The target is a bacterial DUF6974 domain-containing protein.

Target sequence: MPKPENLLMSYIVCDMLSKSDQTVAHDAWVYIIEEMSDRFKSAGATRQTVSQIWNREGTFKLGFMWEYKDEKAFVQCQSLFREAEVEFQKRTGIAWKITPTRGIVLTDMRF

Starting binder sequence: SRAAEEGVELVRENPFLRRLFREMRPDIEEVIASGEAEPSPSFAYSREEVEIAQAVFERIGDEELAR

The predicted pose of the binder on its target:
């Protein structure tokens, strides 16, 4: 049987205390992931988006979506995430609350 | 625990989760041995997630995971 593409996704919300922290966190995370881009690609990550969450009044949240080509890619990215988070803390000192969820792709529909 | 029970049910019902758990197992064993699991929720799997996965492995044997 053929394997579905993009079998696993991570959906991660990070909470911060201020708009300034939100801006700094976004910029720092994007920079770090861009610097690690070849390693994430080799591990099998296929896509990330970073979103400013706007419909939760009085909060400063970033949404992250990660796609992997398969279950092996998800596992191979784990050490890369640990490295990225260490570098993030080093660069910013931002204490953010990370709420991770992880989903199996049931439908992958393109229009 | 309730989280482990829910994890077992999902793994038994879903062939993709069985493959994922098979793939995770050696990495989780290495993470436990090295103490590298994140103490709180993170982009990587946390200590809590590792502990839940261990409980699932204890209840679902190698043969069942291979199905």
């Amino acid at each position: 049987m053929p394997k579905p593409e993009n079998l696993l996704m991570s959906y991660i919300v990070c909470d911060m205390l201020s708009k300034s922290d939100q801006t700094v966190a976004h910029d720092a995370w994007v920079y770090i992931i861009e610097e690690m881009s070849d390693r994430f690609k080799s591990a099998g990550a296929t896509r990330q988006t970073v979103s400013q969450i706007w419909n939760r009044e009085g909060t400063f949240k970033l949404g992250f979506m990660w796609e992997y080509k398969d279950e092996k890619a998800f596992v191979q990215c784990q050490s890369l995430f640990r490295e990225a988070e260490v570098e993030f803390q080093k660069r910013t000192g931002i204490a953010w609350k990370i709420t991770p969820t992880r989903g199996i792709v049931l439908t992958d529909m393109r229009f | 625990s309730r989280a482990a029970e829910e994890g077992v049910e999902l793994v038994r019902e879903n062939p993709f989760l069985r493959r994922l758990f098979r793939e995770m197992r050696p990495d989780i064993e290495e993470v436990i041995a090295s103490g590298e699991a994140e103490p709180s929720p993170s982009f990587a799997y946390s200590r809590e997630e590792v502990e839940i996965a261990q409980a699932v492995f204890e209840r679902i044997g190698d043969e069942e995971l291979a199905r």

Every structure and binding outcome here comes from a prediction model, and none has been measured.

What happens if the starting binder takes R19W+D27Q+F43K? The mutant is predicted to be very harmful, and no reliable pose emerges. In the binder's second helix, R19 had a salt bridge to target E71 and D27 touched target V75. Loop residue F43 filled a largely hydrophobic pocket including target I12, W29, F81 and W96. Burying lysine's charge there is probably costly, though the other mutations may contribute.

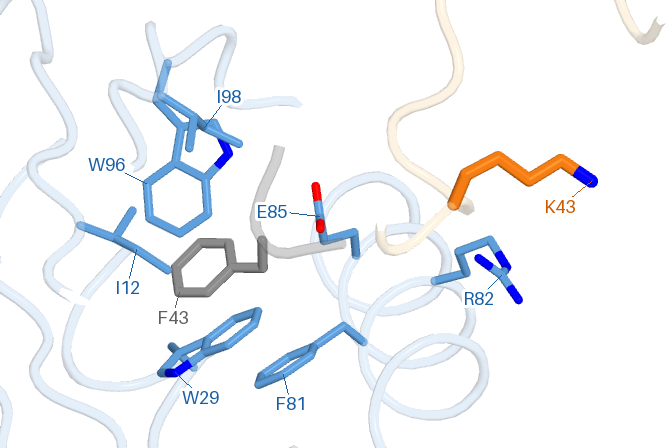
F43K is laid onto the earlier pose near target I12, W29 and F81, with the old side chain gray, the new one orange and target residues blue. In every panel, a dashed line is a polar contact in that particular model; only those that persist from model to model count as bonds in the text.

How about E23V+S42H+F43I? This set is predicted to be harmless, without any gain, so the starting design stays. Isoleucine keeps phenylalanine's pocket contacts except target C14, suggesting that another hydrophobic side chain can serve. Binder V23 trades target K72 for V75, while binder H42 exchanges a backbone hydrogen bond to target R102 for a hydrogen bond to E85.

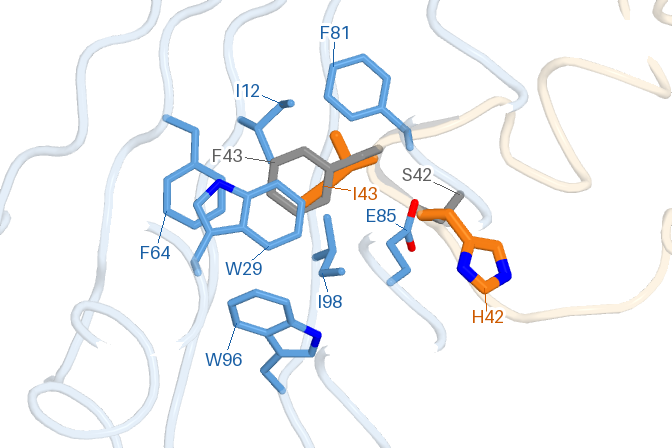
F43I and S42H are shown with target W29, F81 and E85.

What does F16V+V31L do in the second helix? It is predicted to be very helpful, and becomes the best design so far. Binder F16 pressed against target L7, L8, E71 and I104, whereas valine only grazes L7, L8 and I104. Position 31 gives up a faint contact with target R82. Meanwhile, binder N14, L20 and P41 gain contacts with target I104, L8 and I98, respectively. Removing the ring may let the binder settle better, although L31 could also help from within the fold.

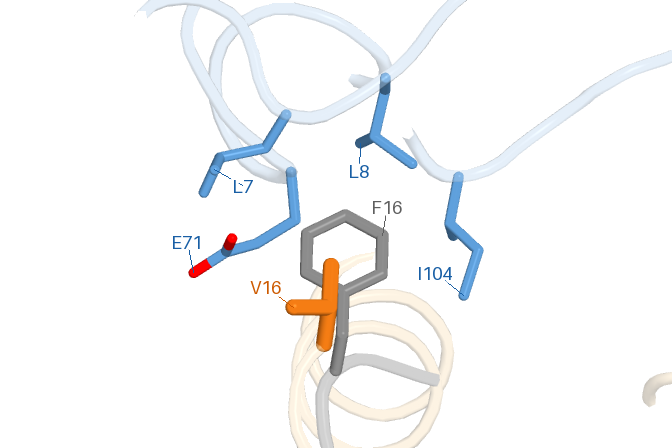
F16V is shown beside target L7, L8, E71 and I104.

With that pair carried forward, how does P41V+F43D fare in the loop? It is predicted to be harmful. The pose shifts: binder V41 takes over target C14 and W29 from F43, while the aspartate bonds to target S10, Y68 and R102. These polar contacts apparently cannot repay the loss of a buried ring.

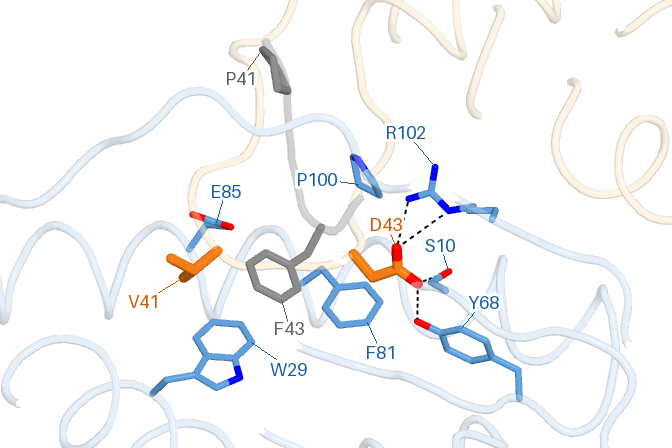
F43D and P41V appear with target S10, W29, Y68 and R102.

What about V16L+P39R? The pair is predicted to be harmless, but is no advance and is not kept. Leucine rests more fully on target L7 and I104 than valine does. However, binder position 39, previously free, brings a positive charge near target R82, and binder N14, P41 and S42 lose contacts, so gains and losses may cancel.

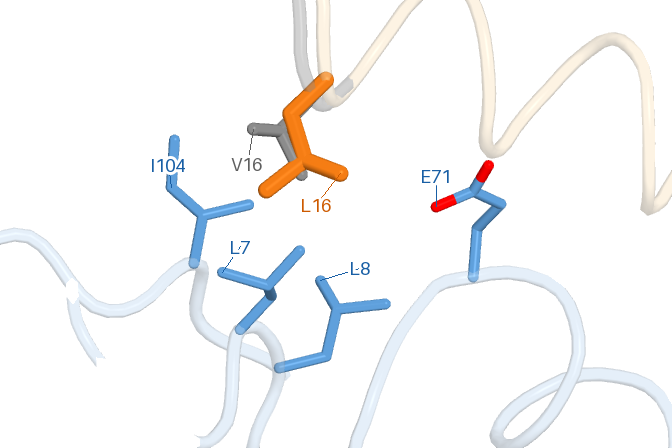
V16L is drawn against target L7, L8 and I104.

And if a first-helix mutation joins them, giving E9A+V16L+P39R? Again the mutant is predicted to be harmless, leaving the best design so far unchanged. Binder L16 meets target L7 and I104, while positions 9 and 39 have no lasting target partner. R39 no longer crowds target R82, so repulsion alone seems a poor explanation for the previous tie.

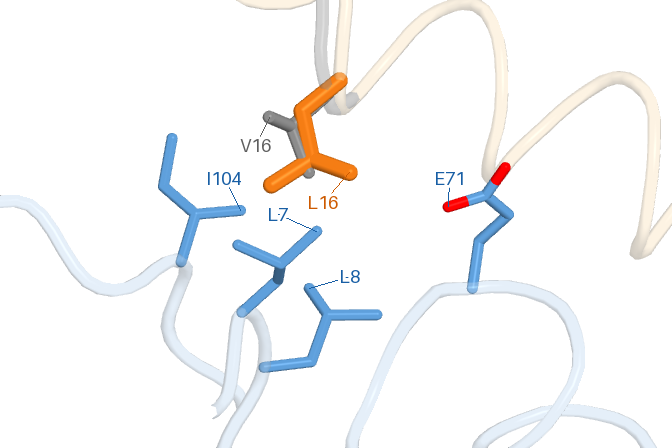
V16L is shown with target L7, E71 and I104.

How does the loop respond to P41E+S42Q+Y45L? The combination is predicted to be harmful. Binder E41 adds a salt bridge to target K97, and L45 retains tyrosine's backbone bond to target Q78. But glutamine loses the hydrogen bonds that binder S42 made to target E85 and R102, which may matter more than the new charge pair.

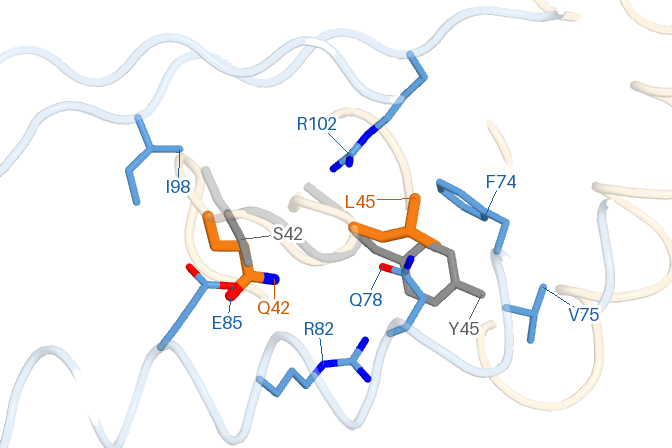
Y45L and S42Q appear among target F74, Q78, E85 and R102.

What if the same positions become P41Y+S42F+Y45W? This mutant is predicted to be very harmful. Binder F42 now touches target C14, W29 and F64, the partners of binder F43, while Y41 leaves target I98 for E85. Position 45 loses its backbone bond to target Q78. So many rings may distort the loop and compete for one pocket.

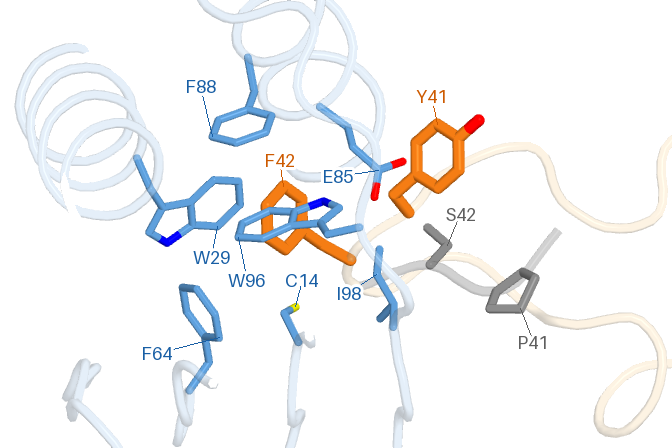
S42F and P41Y are shown near target C14, W29, F64 and E85.

Where does M24W+Y45H+R67E lead? The result is predicted to be harmful. In the second helix, tryptophan adds target F74 to methionine's contact with V75. Binder H45 leaves target Q78 to bond with R82, and the binder's last residue stays clear of the target. Binder N14, L20 and S42 all lose contacts, suggesting that the local gains unsettle the wider fit.

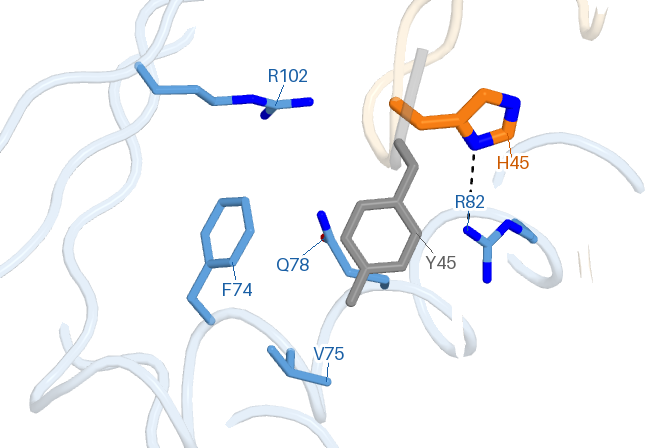
Y45H is drawn with target F74, Q78 and R82.

What would you expect of R19Q+E23D+F43M? It is predicted to be very harmful. Binder Q19 loses the salt bridge to target E71, and D23 sets a negative charge near that glutamate while giving up its own packing. Methionine keeps the same pocket partners as the tolerated isoleucine, so suspicion falls on the helix mutations, without proof.

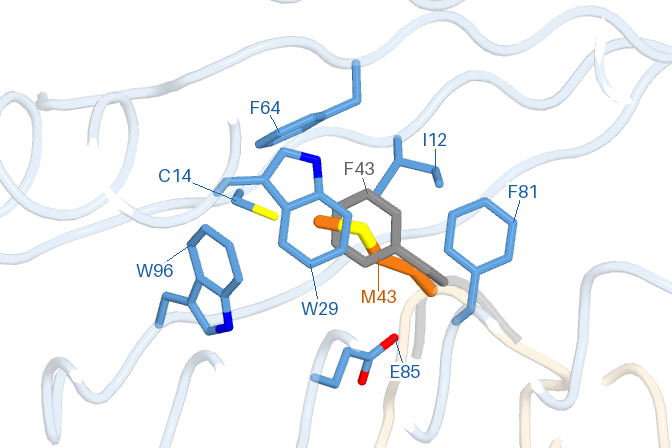
F43M sits among target I12, C14, W29 and F81.

How does V16F+E23H turn out? The pair is predicted to be very harmful. Phenylalanine regains its original contacts, yet binder N14 and L20 lose target I104 and L8, and binder positions 23 and 24 both lose target V75. This fits a bulky ring propping the helix away, though histidine may share the blame.

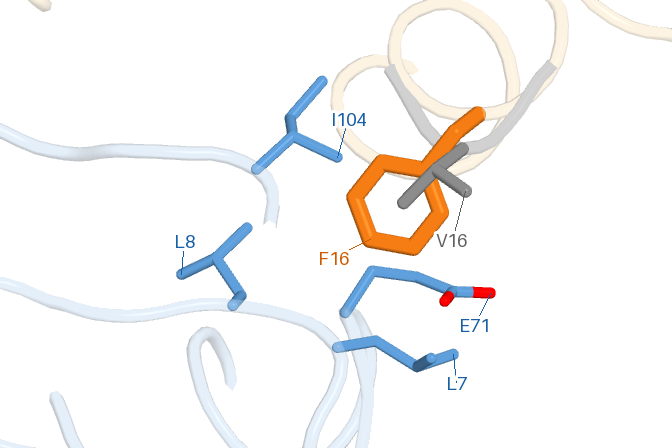
V16F is shown against target L7, L8, E71 and I104.

What if two helix residues swap side chains, as in L20E+E23L? The swap is predicted to be very harmful, and the binder cannot be placed with confidence. Binder L20 lay against target L8, E71 and F74, so glutamate there would face both hydrophobic surface and a like charge. Position 23 accepted valine earlier, making L20E the likelier cause.

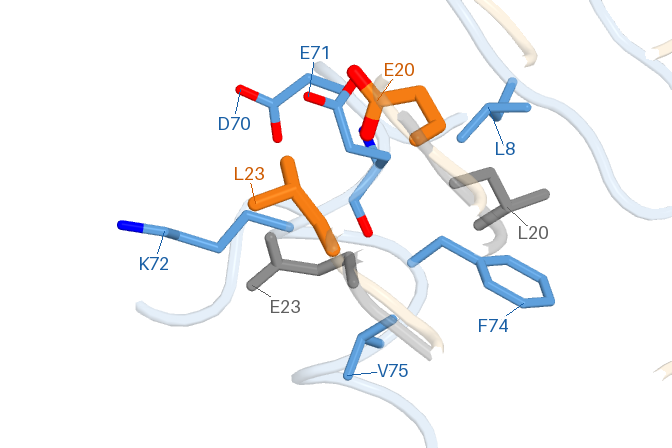
L20E and E23L are laid onto the earlier pose beside target L8, E71, F74 and V75.

What follows from L17Q+A44W+Y45L? This set is predicted to be very harmful, with no dependable pose. Binder L17 covered target I104, while A44 sat against target Q78 and bonded through its backbone to R102. Glutamine may weaken the hydrophobic contact and tryptophan may overfill alanine's space, but their effects cannot be separated from Y45L.

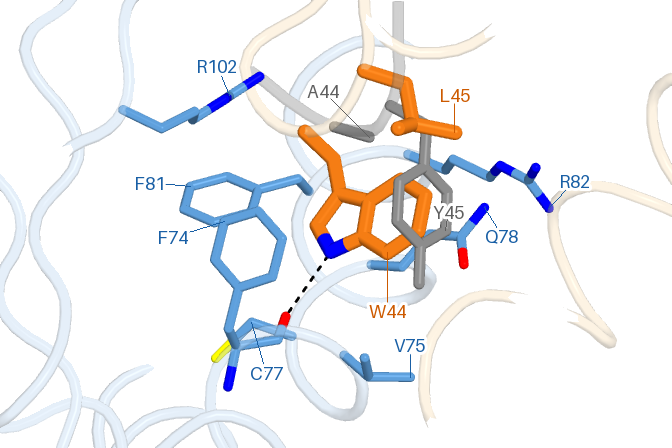
A44W and Y45L appear with target F74, Q78, F81 and R102.

And V16F+L31V+E38G? The mutant is predicted to be very harmful. It restores the starting sequence apart from G38, a loop position without steady target contact. The ring at binder position 16 returns to its old partners, and N14 again loses target I104. That echoes the earlier phenylalanine result, though L31V or glycine's flexibility could contribute.

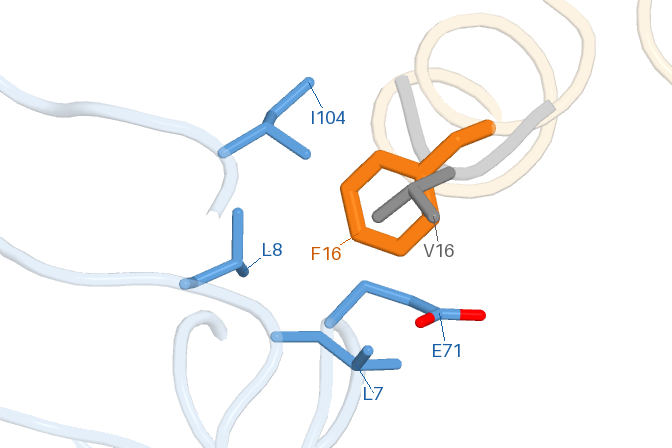
V16F appears next to target L7, L8 and I104.

What comes of L17W+P41M+F43E? Together they are predicted to be very harmful. Binder W17 still reaches target I104, but M41 loses target I98. Glutamate at 43 keeps the backbone bonds to target E85 and R102 while losing all the pocket packing, which suggests those bonds cannot anchor the loop alone.

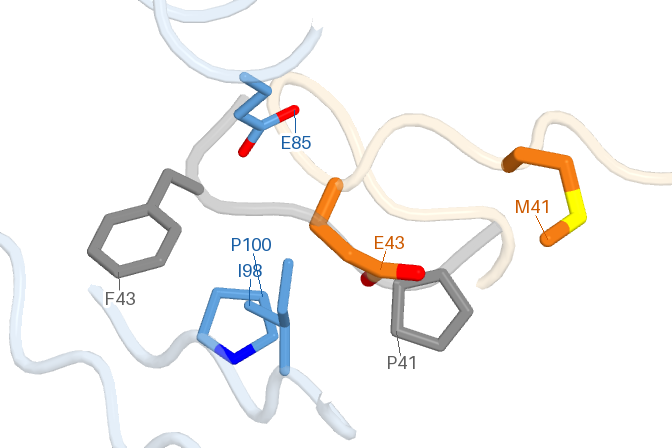
F43E and P41M are shown near target E85, I98 and P100, with the old binder laid onto the new pose.

How about N14T+V16N+R19Q, around the start of the second helix? These mutations are predicted to be harmful. None of the new residues holds a steady contact, so binder position 14 gives up target I104 and position 19 its salt bridge to target E71. Small size alone may be insufficient at position 16, since polar asparagine is a poor match for target L7, L8 and I104.

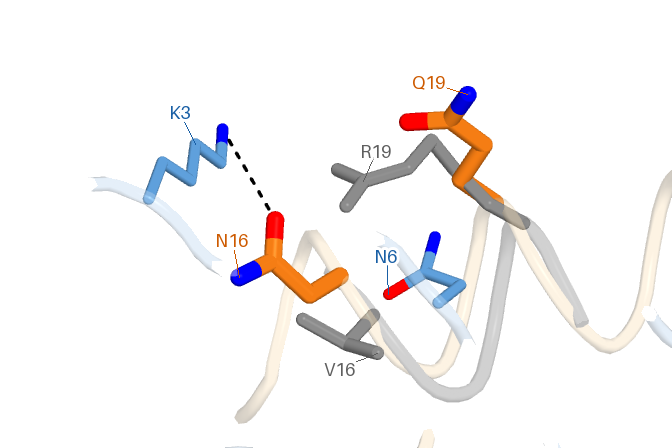
V16N and R19Q appear with target K3 and N6, with the old binder laid onto the new pose.

What does N14F+M24E+Y45Q bring? It is predicted to be very harmful, and leaves the pose uncertain. The replaced residues touched target I104, V75 and Q78, respectively. A charge against hydrophobic V75 is one plausible problem, but there are no trustworthy new contacts to settle the matter.

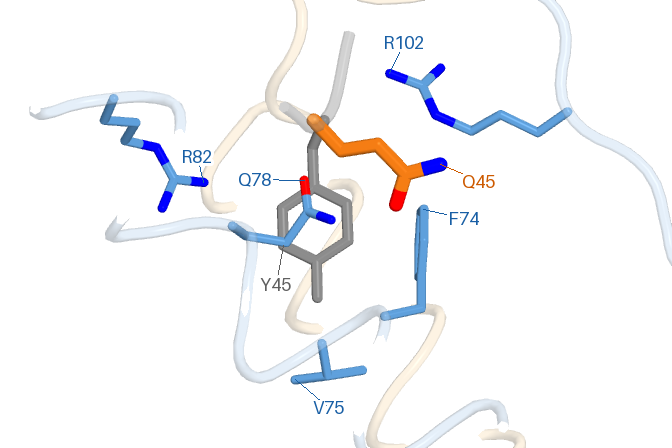
Y45Q is shown with target F74, V75 and Q78.

What happens with V16L+E30A+S40P? The mutant is predicted to be helpful, and becomes the best design so far. Binder L16 sits more firmly on target L7 and I104, although N14 loses I104. Positions 30 and 40 have no steady target contact before or after. Since V16L brought no net gain in other company, contacts do not explain this result. Perhaps alanine steadies the second helix or proline stiffens the loop.

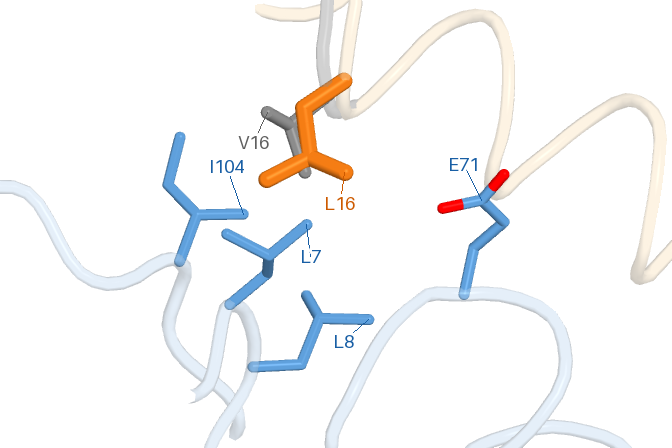
V16L is drawn beside target L7, L8, E71 and I104.

Building on that design, how does S42M+A44Y+S46F fare? It is predicted to be harmful. The larger loop residues find additional packing: M42 on target F88 and I98, Y44 on target R82, and F46 on target P100 and R102. Yet binder positions 42 and 44 lose their backbone bonds to R102, and binder F43 loses target C14 and W96. Added bulk seems to disturb the anchor.

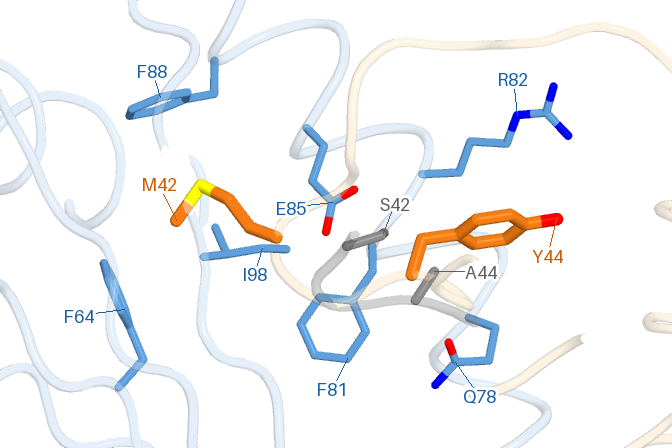
S42M and A44Y are shown among target Q78, R82, E85 and F88.

The best design overall carries F16L+E30A+V31L+S40P relative to the start. It is predicted to bind far better, with a confidently modelled interface.

Final binder sequence: SRAAEEGVELVRENPLLRRLFREMRPDIEALIASGEAEPPPSFAYSREEVEIAQAVFERIGDEELAR

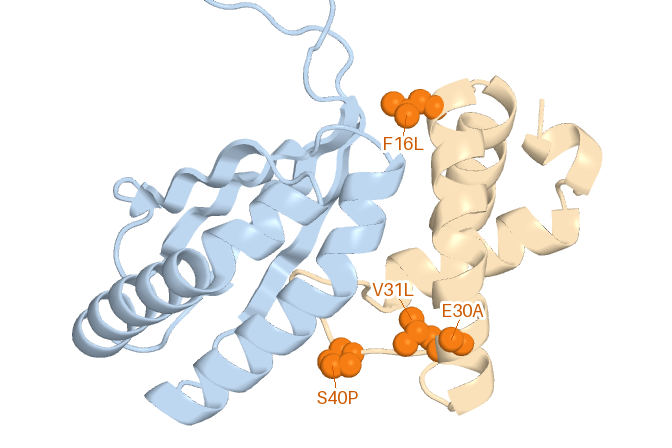
The whole final complex shows the target in pale blue and the binder in pale orange, with side chains that differ from the start as orange spheres.

So what does this target want from a binder? The predictions favor a hydrophobic anchor at binder position 43, in the pocket around target I12, W29, F64, F81 and W96. Phenylalanine serves, isoleucine appears tolerable, and every mutant with a charge there fares worse. Around it, they favor binder P41 against target I98, small S42 and A44 bonding through their backbones to target R102, and Y45 against target Q78. Binder E49 also pairs with R102, though it is never varied.

Along the second helix, the predictions favor valine or leucine at binder position 16, with hydrophobic L17, L20 and M24 covering target I104, L8, F74 and V75, and positive R19 facing target E71. They disfavor phenylalanine at 16, polar replacements on that hydrophobic face, and bulky additions crowding the anchor loop. Because the mutations come in groups, these preferences for individual positions remain inferences.